Target, an Asp23/Gls24 family envelope stress response protein from Lactobacillales: MADKIEAYKHNQVQATGAIEIAPQVIENIAAATALQSKGVRAIKRANKTIQDVFQRDAGVILYQNDRNEMVLDMSVELYFGTAVIAVAQNIQSQVIDQVKYMTDITIDVVNVHVTNLYMEKASK

Starting antibody Fv: VH: EVQLVQSGAEVKKPGASVKVSCKASGYIFTFFSMHWVRQAPGQGLEWIGGIGGYNGKAIYRRKFQGRVTMTADTSTSTVYMELSSLRSEDTAVYYCARLLLHRLDYWGQGTLVTVSS VL: DVQVTQSPSSLSASVGDRVTITCRSSQSALEDYGKSYLSWYLHKPGKAPQLLIYEASTRASGVPDRFSGSGSGTDFTLTISSLQPEDFATYYCMQIGIETYTFGQGTKVEIK

Structure prediction before any mutation:
Amino acid sequence: MADKIEAYKHNQVQATGAIEIAPQVIENIAAATALQSKGVRAIKRANKTIQDVFQRDAGVILYQNDRNEMVLDMSVELYFGTAVIAVAQNIQSQVIDQVKYMTDITIDVVNVHVTNLYMEKASK
Amino acid sequence: EVQLVQSGAEVKKPGASVKVSCKASGYIFTFFSMHWVRQAPGQGLEWIGGIGGYNGKAIYRRKFQGRVTMTADTSTSTVYMELSSLRSEDTAVYYCARLLLHRLDYWGQGTLVTVSS
Amino acid sequence: DVQVTQSPSSLSASVGDRVTITCRSSQSALEDYGKSYLSWYLHKPGKAPQLLIYEASTRASGVPDRFSGSGSGTDFTLTISSLQPEDFATYYCMQIGIETYTFGQGTKVEIK
Repeated sequence: MADKIEAYKHNQVQATGAIEIAPQVIENIAAATALQSKGVRAIKRANKTIQDVFQRDAGVILYQNDRNEMVLDMSVELYFGTAVIAVAQNIQSQVIDQVKYMTDITIDVVNVHVTNLYMEKASK
Repeated sequence: EVQLVQSGAEVKKPGASVKVSCKASGYIFTFFSMHWVRQAPGQGLEWIGGIGGYNGKAIYRRKFQGRVTMTADTSTSTVYMELSSLRSEDTAVYYCARLLLHRLDYWGQGTLVTVSS
Repeated sequence: DVQVTQSPSSLSASVGDRVTITCRSSQSALEDYGKSYLSWYLHKPGKAPQLLIYEASTRASGVPDRFSGSGSGTDFTLTISSLQPEDFATYYCMQIGIETYTFGQGTKVEIK
């Protein structure tokens, strides 16, 4: 049984071969989960950088920190009037649960960066 | 316990190629990109390029495009950098370094490449 | 095309001195959530470079608090509040761009 961070490979040697899960699959699950949350408008970073070539999406990044914890770093835009802290906390818990459900991978930390509050133009 | 262990020093003649390896351990290789930085004698640090650990996509500084090739082997958690058509000004210490969120947080010990006739 | 210039190119200082190094770029540093993508590195001969500061002002794990970073836009500063014997080294800033990573030319801090 994988004991810690190595669960990402989900590759305990089995008679039928190994299962490997690409980092972008986990990032995609996190993004989709957050977008289904009430009050979330978009998942994106403000600026594109060269790092984006090496990672699939600038809005969600999966990595390991100094303590080898699995971290998802997410940049979200919320609609104006949203209960920012409550929505962010809900994203954290739902993302952890959904990644665990779909992949059996444990995410230790979900960082939610609220990068913008989107205000719809008034129409009258 | 992140470690990046590079291959040993190399002496090459002008016009030859060199291939330097960087073996990673202590982290999930496919989560990060690996970058190569060199320092020629009396000079500062110079970024050469980088390669994604999972997707194998490489980007090279324009100065090196056409002469450098980077590859990644996920089964051995090893990145390779090959620099061809070597010149005396390519004499340098070559470092691999792991990229984490816009910073190079762990570095290999360096590989001296000497190009002399 | 980004040019990154450090100032000074070298300096001499004594243990206990406050040292300030600046990093100036030809283009504004990219940023997210108010954090600029500029990092500082320490490099001693025969050793690998070591990350000190990232996102302009955040100390890397294990870096003593005498090291601090500040700045935004095109101008950044690394400060060593009380220089220690192990701090004599060459310091580099690095800026991330859309297409490249660019190091400053370095600042050598020498013992007086």

The site included the target's T49–F54 stretch, a strand from I61 to Q64, and the helix carrying P23. The heavy chain covered P23, F54 and the strand, while the light chain met R45, T49, I50 and H113.

Binder residues carry H: or L: for heavy or light, target residues have no prefix, and numbering is sequential along each chain. Each mutant was compared with the template, the best design up to that point. All structures and binding outcomes here were computed, not measured.

## Mutant 1: H:G50S and L:Y33A

In silico, the affinity of the H:G50S, L:Y33A mutant fell far below the template's. H:G50 had grazed F54, and the L:Y33 ring had rested against H113. The mutant could not be placed reliably on the target, so crowding near F54 and loss of the ring both remained possible causes.

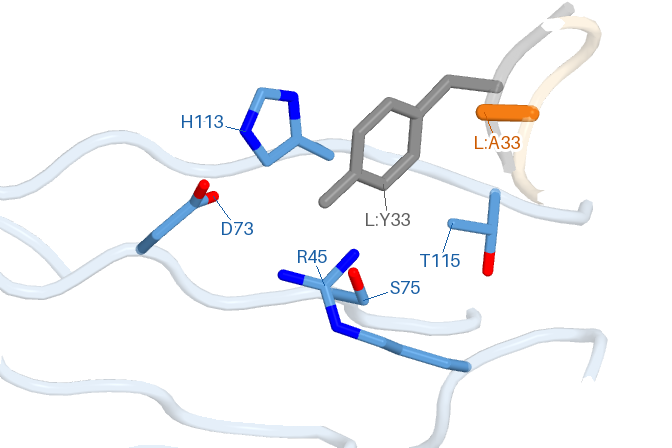
L:Y33A, with the old side chain gray, the new one orange, and target residues including R45, S75 and H113 blue. Dashes in these pictures mark polar contacts in a single prediction; the discussion ignores those that don't recur across predictions.

## Mutant 2: H:I51L

With H:I51L, predicted binding was on par with the template's. Both isomers only brushed F54, which probably left little for a change in branching to affect. Elsewhere, H:F31 lost its packing against Q64. The mutation was not kept.

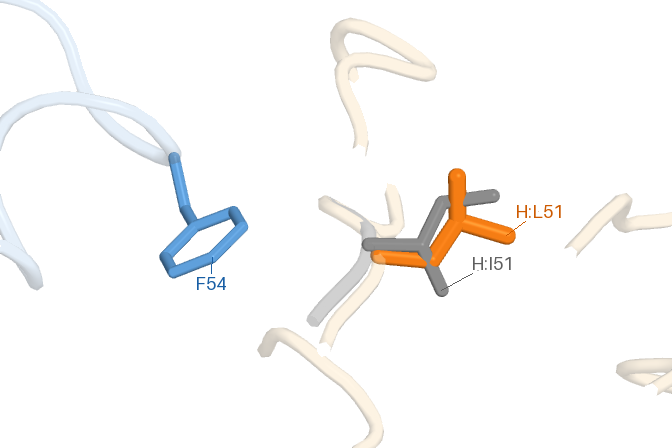
H:I51L beside target residue F54.

## Mutant 3: H:I59M and H:L101Q

Introducing H:I59M and H:L101Q left predicted affinity about unchanged. Methionine covered I50, V53 and F54 as isoleucine had. Glutamine kept leucine's contact with Y63 but traded packing on I61 for a hydrogen bond to Q51, perhaps an even exchange. Neither was carried forward.

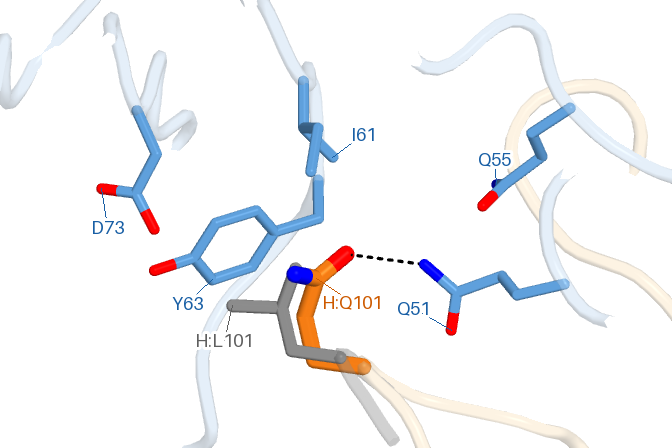
H:L101Q with target residues including Q51, I61 and Y63.

## Mutant 4: L:G97V

The binder bearing L:G97V was predicted to stick less well than the template. The glycine had formed a backbone-to-backbone hydrogen bond with I50. Valine allows fewer backbone shapes and may have distorted CDR-L3, though there was no dependable model of the complex to check.

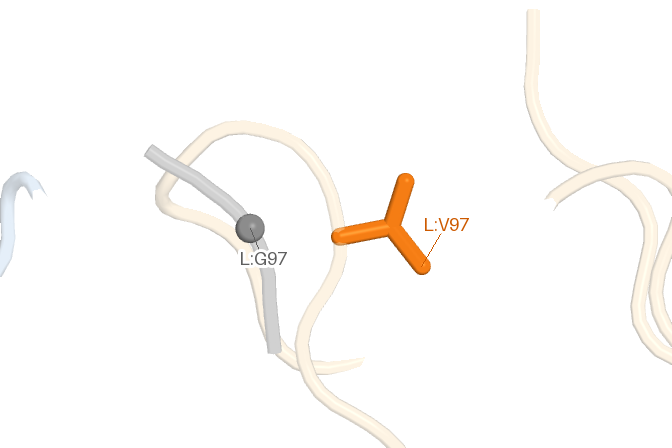
L:G97V, with no target residue close enough to be drawn.

## Mutant 5: L:Y33N

The computed affinity of the L:Y33N mutant declined sharply relative to the template. Tyrosine had packed against H113, and with asparagine the binding arrangement became uncertain. This single change suggested that the large aromatic side chain supplied something a short amide could not.

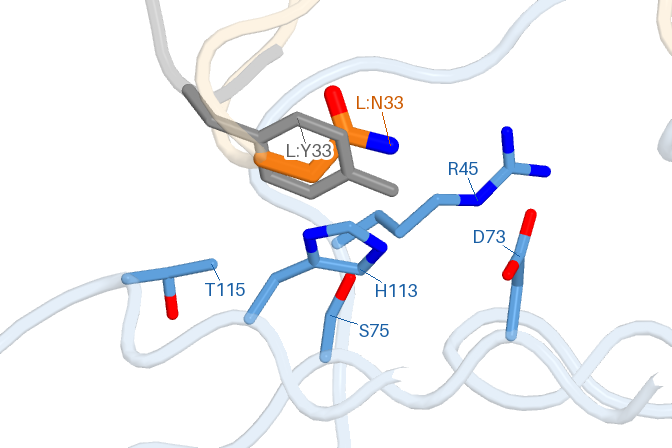
L:Y33N with target residues R45, D73, S75, H113 and T115.

## Mutant 6: H:F31L

For H:F31L, modelled binding was far stronger than the template's, and this mutant became the new template. Both residues packed against Y8, P23, L62, Y63, Q64 and M70 and made a backbone hydrogen bond to Q55. The contacts therefore did not explain the gain, though the smaller, more flexible leucine may have fitted this largely hydrophobic patch with less strain.

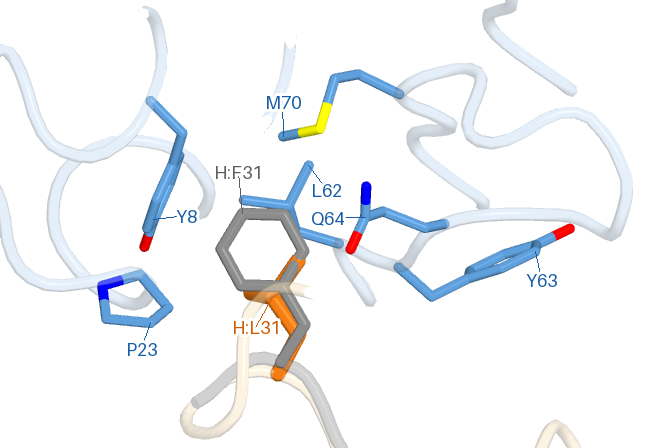
H:F31L among target residues Y8, P23, L62, Y63, Q64 and M70.

## Mutant 7: H:K57M

Putting H:K57M into CDR-H2 made little difference to expected affinity, and the template stayed. Lysine had leaned on V53, whereas methionine only skimmed V53 and F54. The more hydrophobic side chain apparently found little to bury itself against.

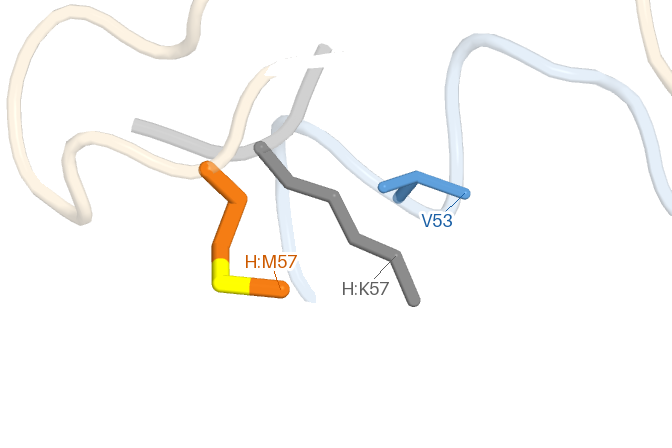
H:K57M beside target residue V53.

## Mutant 8: H:A58L and H:D105Y

The binder carrying H:A58L and H:D105Y was predicted to hold the target far more weakly than the template. H:L58 stayed at the fringe of F54, and tyrosine removed a negative charge near D66, normally a relief. Elsewhere, H:F32 gained packing on Y63, while H:N55 lost its hydrogen bond to the V53 backbone. These changes did not clearly explain so large a drop.

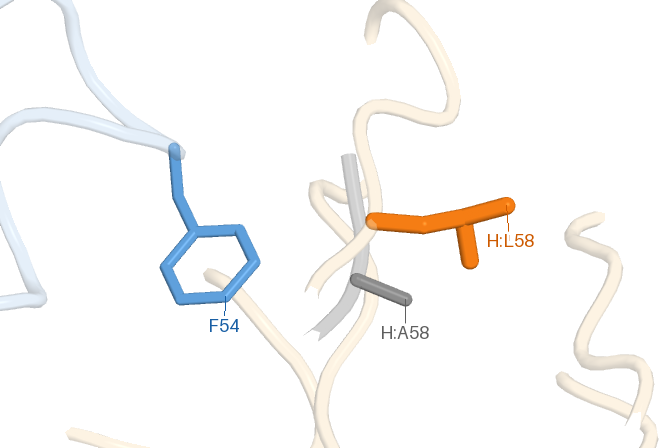
H:A58L beside target residue F54.

## Mutant 9: H:L31K and H:N55D

In silico, H:L31K with H:N55D took affinity far below the template's. Lysine gave up leucine's hydrophobic patch for a salt bridge with E27. Aspartate lost asparagine's hydrogen bonds to the V53 and F54 backbone and found no lasting partner. The binder shifted, and H:I28 left Y8 and Q64 for P23. The salt bridge apparently could not repay these losses.

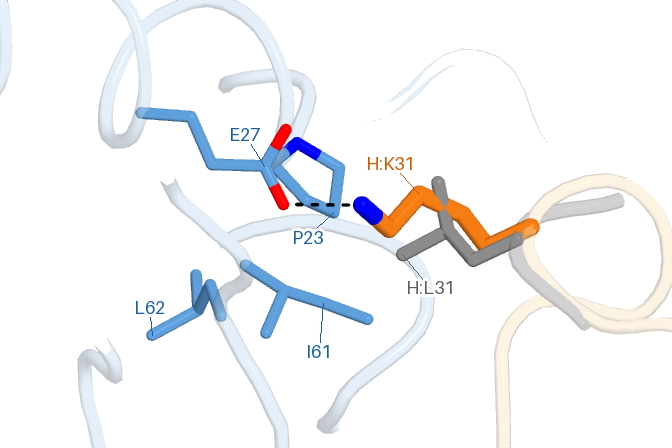
H:L31K with target residues P23, E27, I61 and L62, the old binder laid onto the new pose.

## Mutant 10: L:Y33N and L:T100G

With L:Y33N and L:T100G together, predicted binding was weaker than the template's. Asparagine lost tyrosine's hydrogen bond to S75 and its packing on H113 and T115, while L:G100, like threonine, hardly reached I50. Heavy-chain contacts with I50 and Q51 also thinned. Given mutant 5, the missing tyrosine was the likelier cause.

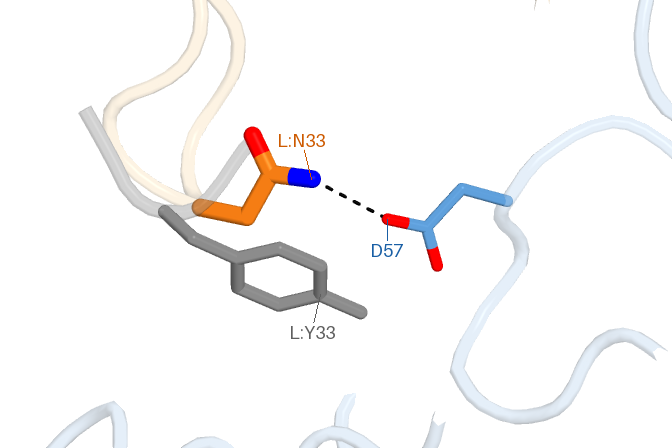
L:Y33N with target residue D57, the old binder laid onto the new pose.

## Mutant 11: H:L31H and H:Y54E

Introducing H:L31H and H:Y54E decreased predicted affinity. Of leucine's packing partners, histidine kept only P23, adding hydrogen bonds to E27 and the L62 backbone. Glutamate exchanged tyrosine's contact with A22 and P23 for a salt bridge to R56, and H:I28 again left Q64. Polar bonds seemed a poor substitute for the lost packing, though neither mutation was tested alone.

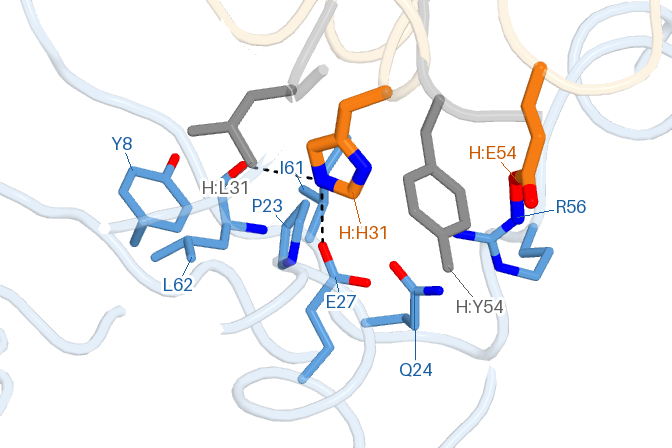
H:L31H and H:Y54E with target residues including P23, E27, R56 and L62.

## Mutant 12: H:T30Y

The H:T30Y binder was expected to stick worse than the template. Threonine had only grazed Y8 and P23, and tyrosine packed against both, while H:K57 lost its contact with V53. The added bulk may have disturbed the fit elsewhere, so more local contact was no guarantee of a gain.

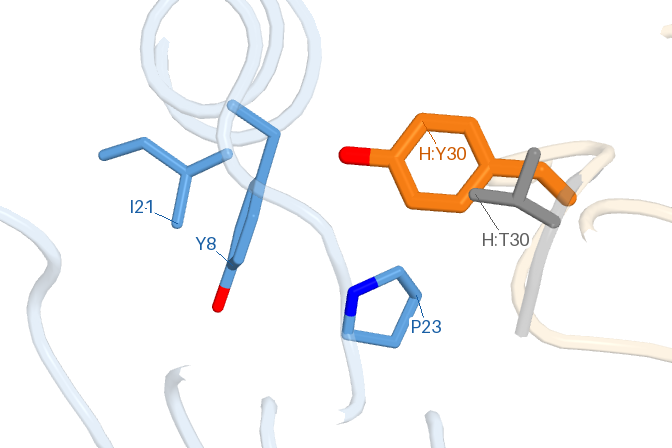
H:T30Y with target residues Y8, I21 and P23.

## Mutant 13: H:L31S and H:I59M

Computed affinity for the H:L31S, H:I59M mutant declined steeply from the template's. Serine replaced leucine's broad packing with a hydrogen bond to R56, the binder moved, and H:I28 came off Q64. Methionine kept isoleucine's partners, as it had in the neutral mutant 3, which pointed to the small, polar serine as the probable cause.

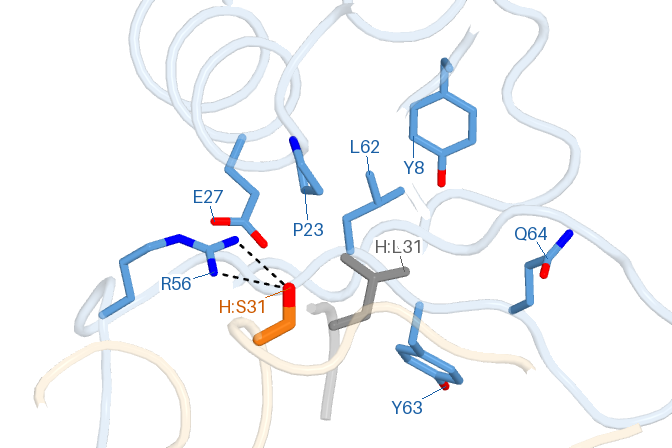
H:L31S with target residues including P23, R56, L62 and Q64.

## Mutant 14: L:Y37L and L:Y101S

For L:Y37L with L:Y101S, modelled binding was stronger than the template's, and both were carried forward. Leucine preserved the contact with T49, while serine gave up most of tyrosine's contact with I50. L:I98 gained packing on K48, but H:N55 lost its bond to V53, and H:L99 and H:H102 lost contacts with Q51. Smaller side chains may have eased crowding, but the contacts offered no clear explanation.

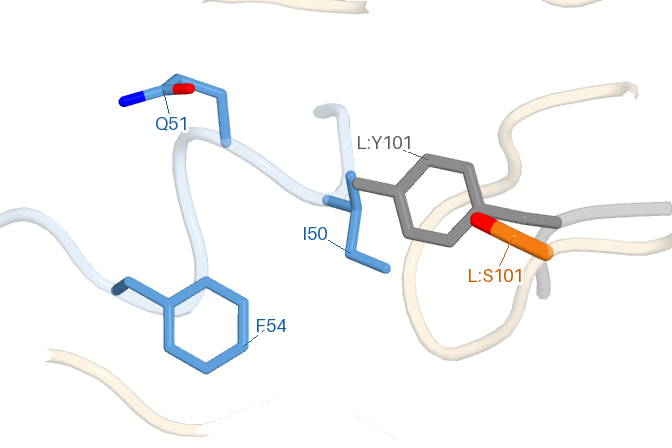
L:Y101S with target residues I50, Q51 and F54.

## Mutant 15: H:L100I and L:I98F

Adding H:L100I and L:I98F left predicted affinity roughly where it was. Isoleucine lay against Y63 as leucine had, and phenylalanine reached beyond K48 to T49 and V53. H:L101 picked up I61, while H:L31 lost M70. The wider contact brought no evident benefit, and neither mutation was kept.

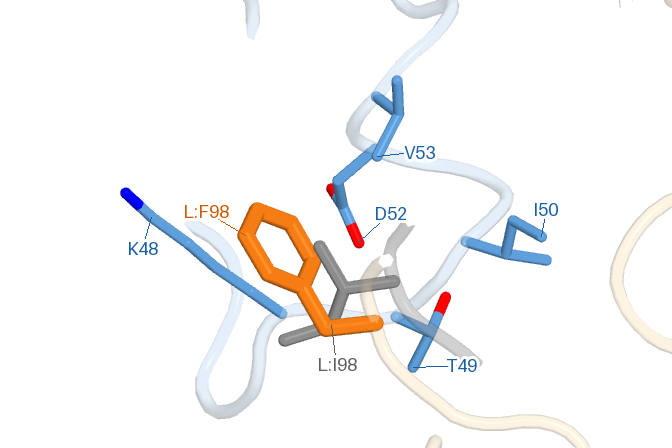
L:I98F with target residues including K48, T49 and V53.

## Mutant 16: H:Y54R and L:S101L

The binder bearing H:Y54R and L:S101L was predicted to stick better than the template, and replaced it. Arginine lost A22 but kept P23, adding packing on Q55 and a salt bridge with E27. Leucine restored hydrophobic contact with I50, although L:G97 lost its backbone bond to that residue. Either mutation, or both, could have supplied the gain.

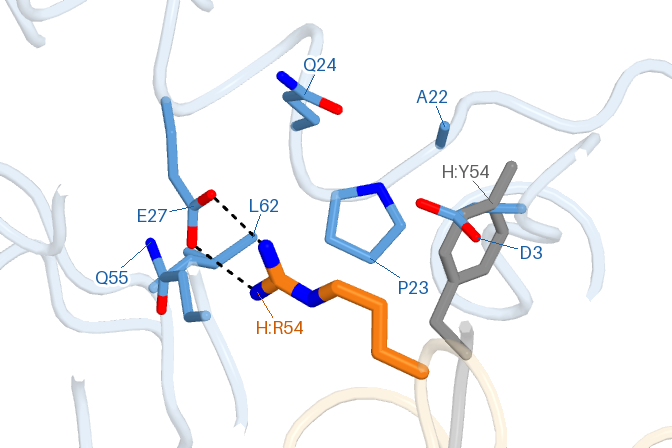
H:Y54R with target residues including A22, P23, E27 and Q55.

## Mutant 17: L:T100M

In silico, the L:T100M mutant's affinity was on par with the template's, and it was not adopted. Both side chains only brushed I50, suggesting a peripheral position. Elsewhere, L:G97 regained its bond to I50, and L:Y33 swapped its hydrogen bond with S75 for packing on D73.

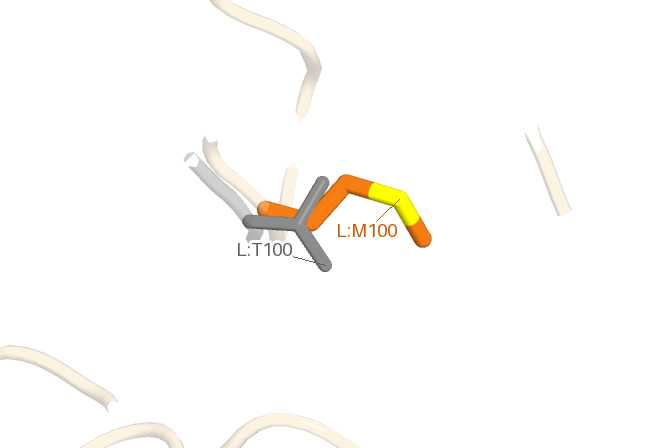
L:T100M, with no target residue near enough to be shown.

## The final design

The best design overall was mutant 16: VH: EVQLVQSGAEVKKPGASVKVSCKASGYIFTLFSMHWVRQAPGQGLEWIGGIGGRNGKAIYRRKFQGRVTMTADTSTSTVYMELSSLRSEDTAVYYCARLLLHRLDYWGQGTLVTVSS VL: DVQVTQSPSSLSASVGDRVTITCRSSQSALEDYGKSLLSWYLHKPGKAPQLLIYEASTRASGVPDRFSGSGSGTDFTLTISSLQPEDFATYYCMQIGIETLTFGQGTKVEIK

It differed from the start by H:F31L, H:Y54R, L:Y37L and L:Y101L. Its predicted binding was far stronger, and its interface was modelled with confidence.

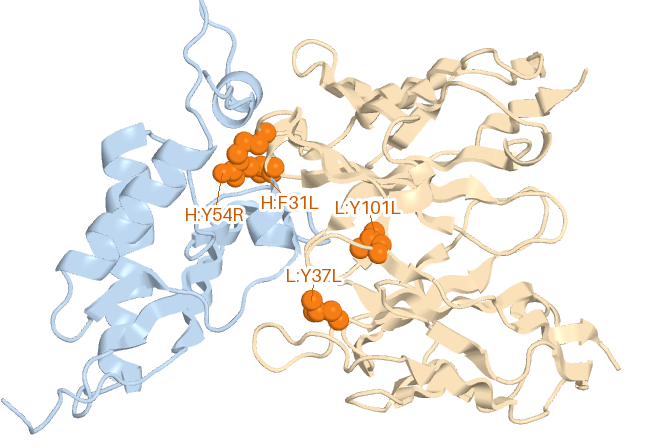
The final complex, with the target pale blue, the binder pale orange, and side chains that differ from the start as orange spheres.

## What this target wanted

The predictions most clearly favored leucine at H:31, set against P23 and L62–Q64, with H:I28 holding Q64 alongside. They also favored keeping L:Y33 against H113 and glycine at L:97. Hydrophobic side chains suited the I50, V53 and F54 surface, which H:I59 spanned while L:I96 and L:L101 met I50. H:L100 and H:L101 similarly covered Y63.

Charged side chains in the best design combined packing with a salt bridge, H:R54 to E27 and L:D32 to R45. The support for H:R54, L:L37 and L:L101, however, came only from paired mutations.

The predictions argued against shortening L:Y33, putting valine at L:97 or tyrosine at H:30, and combining H:A58L with H:D105Y. They also disfavored every mutant with a polar or charged residue at H:31, where new polar bonds never appeared to make up for lost hydrophobic packing.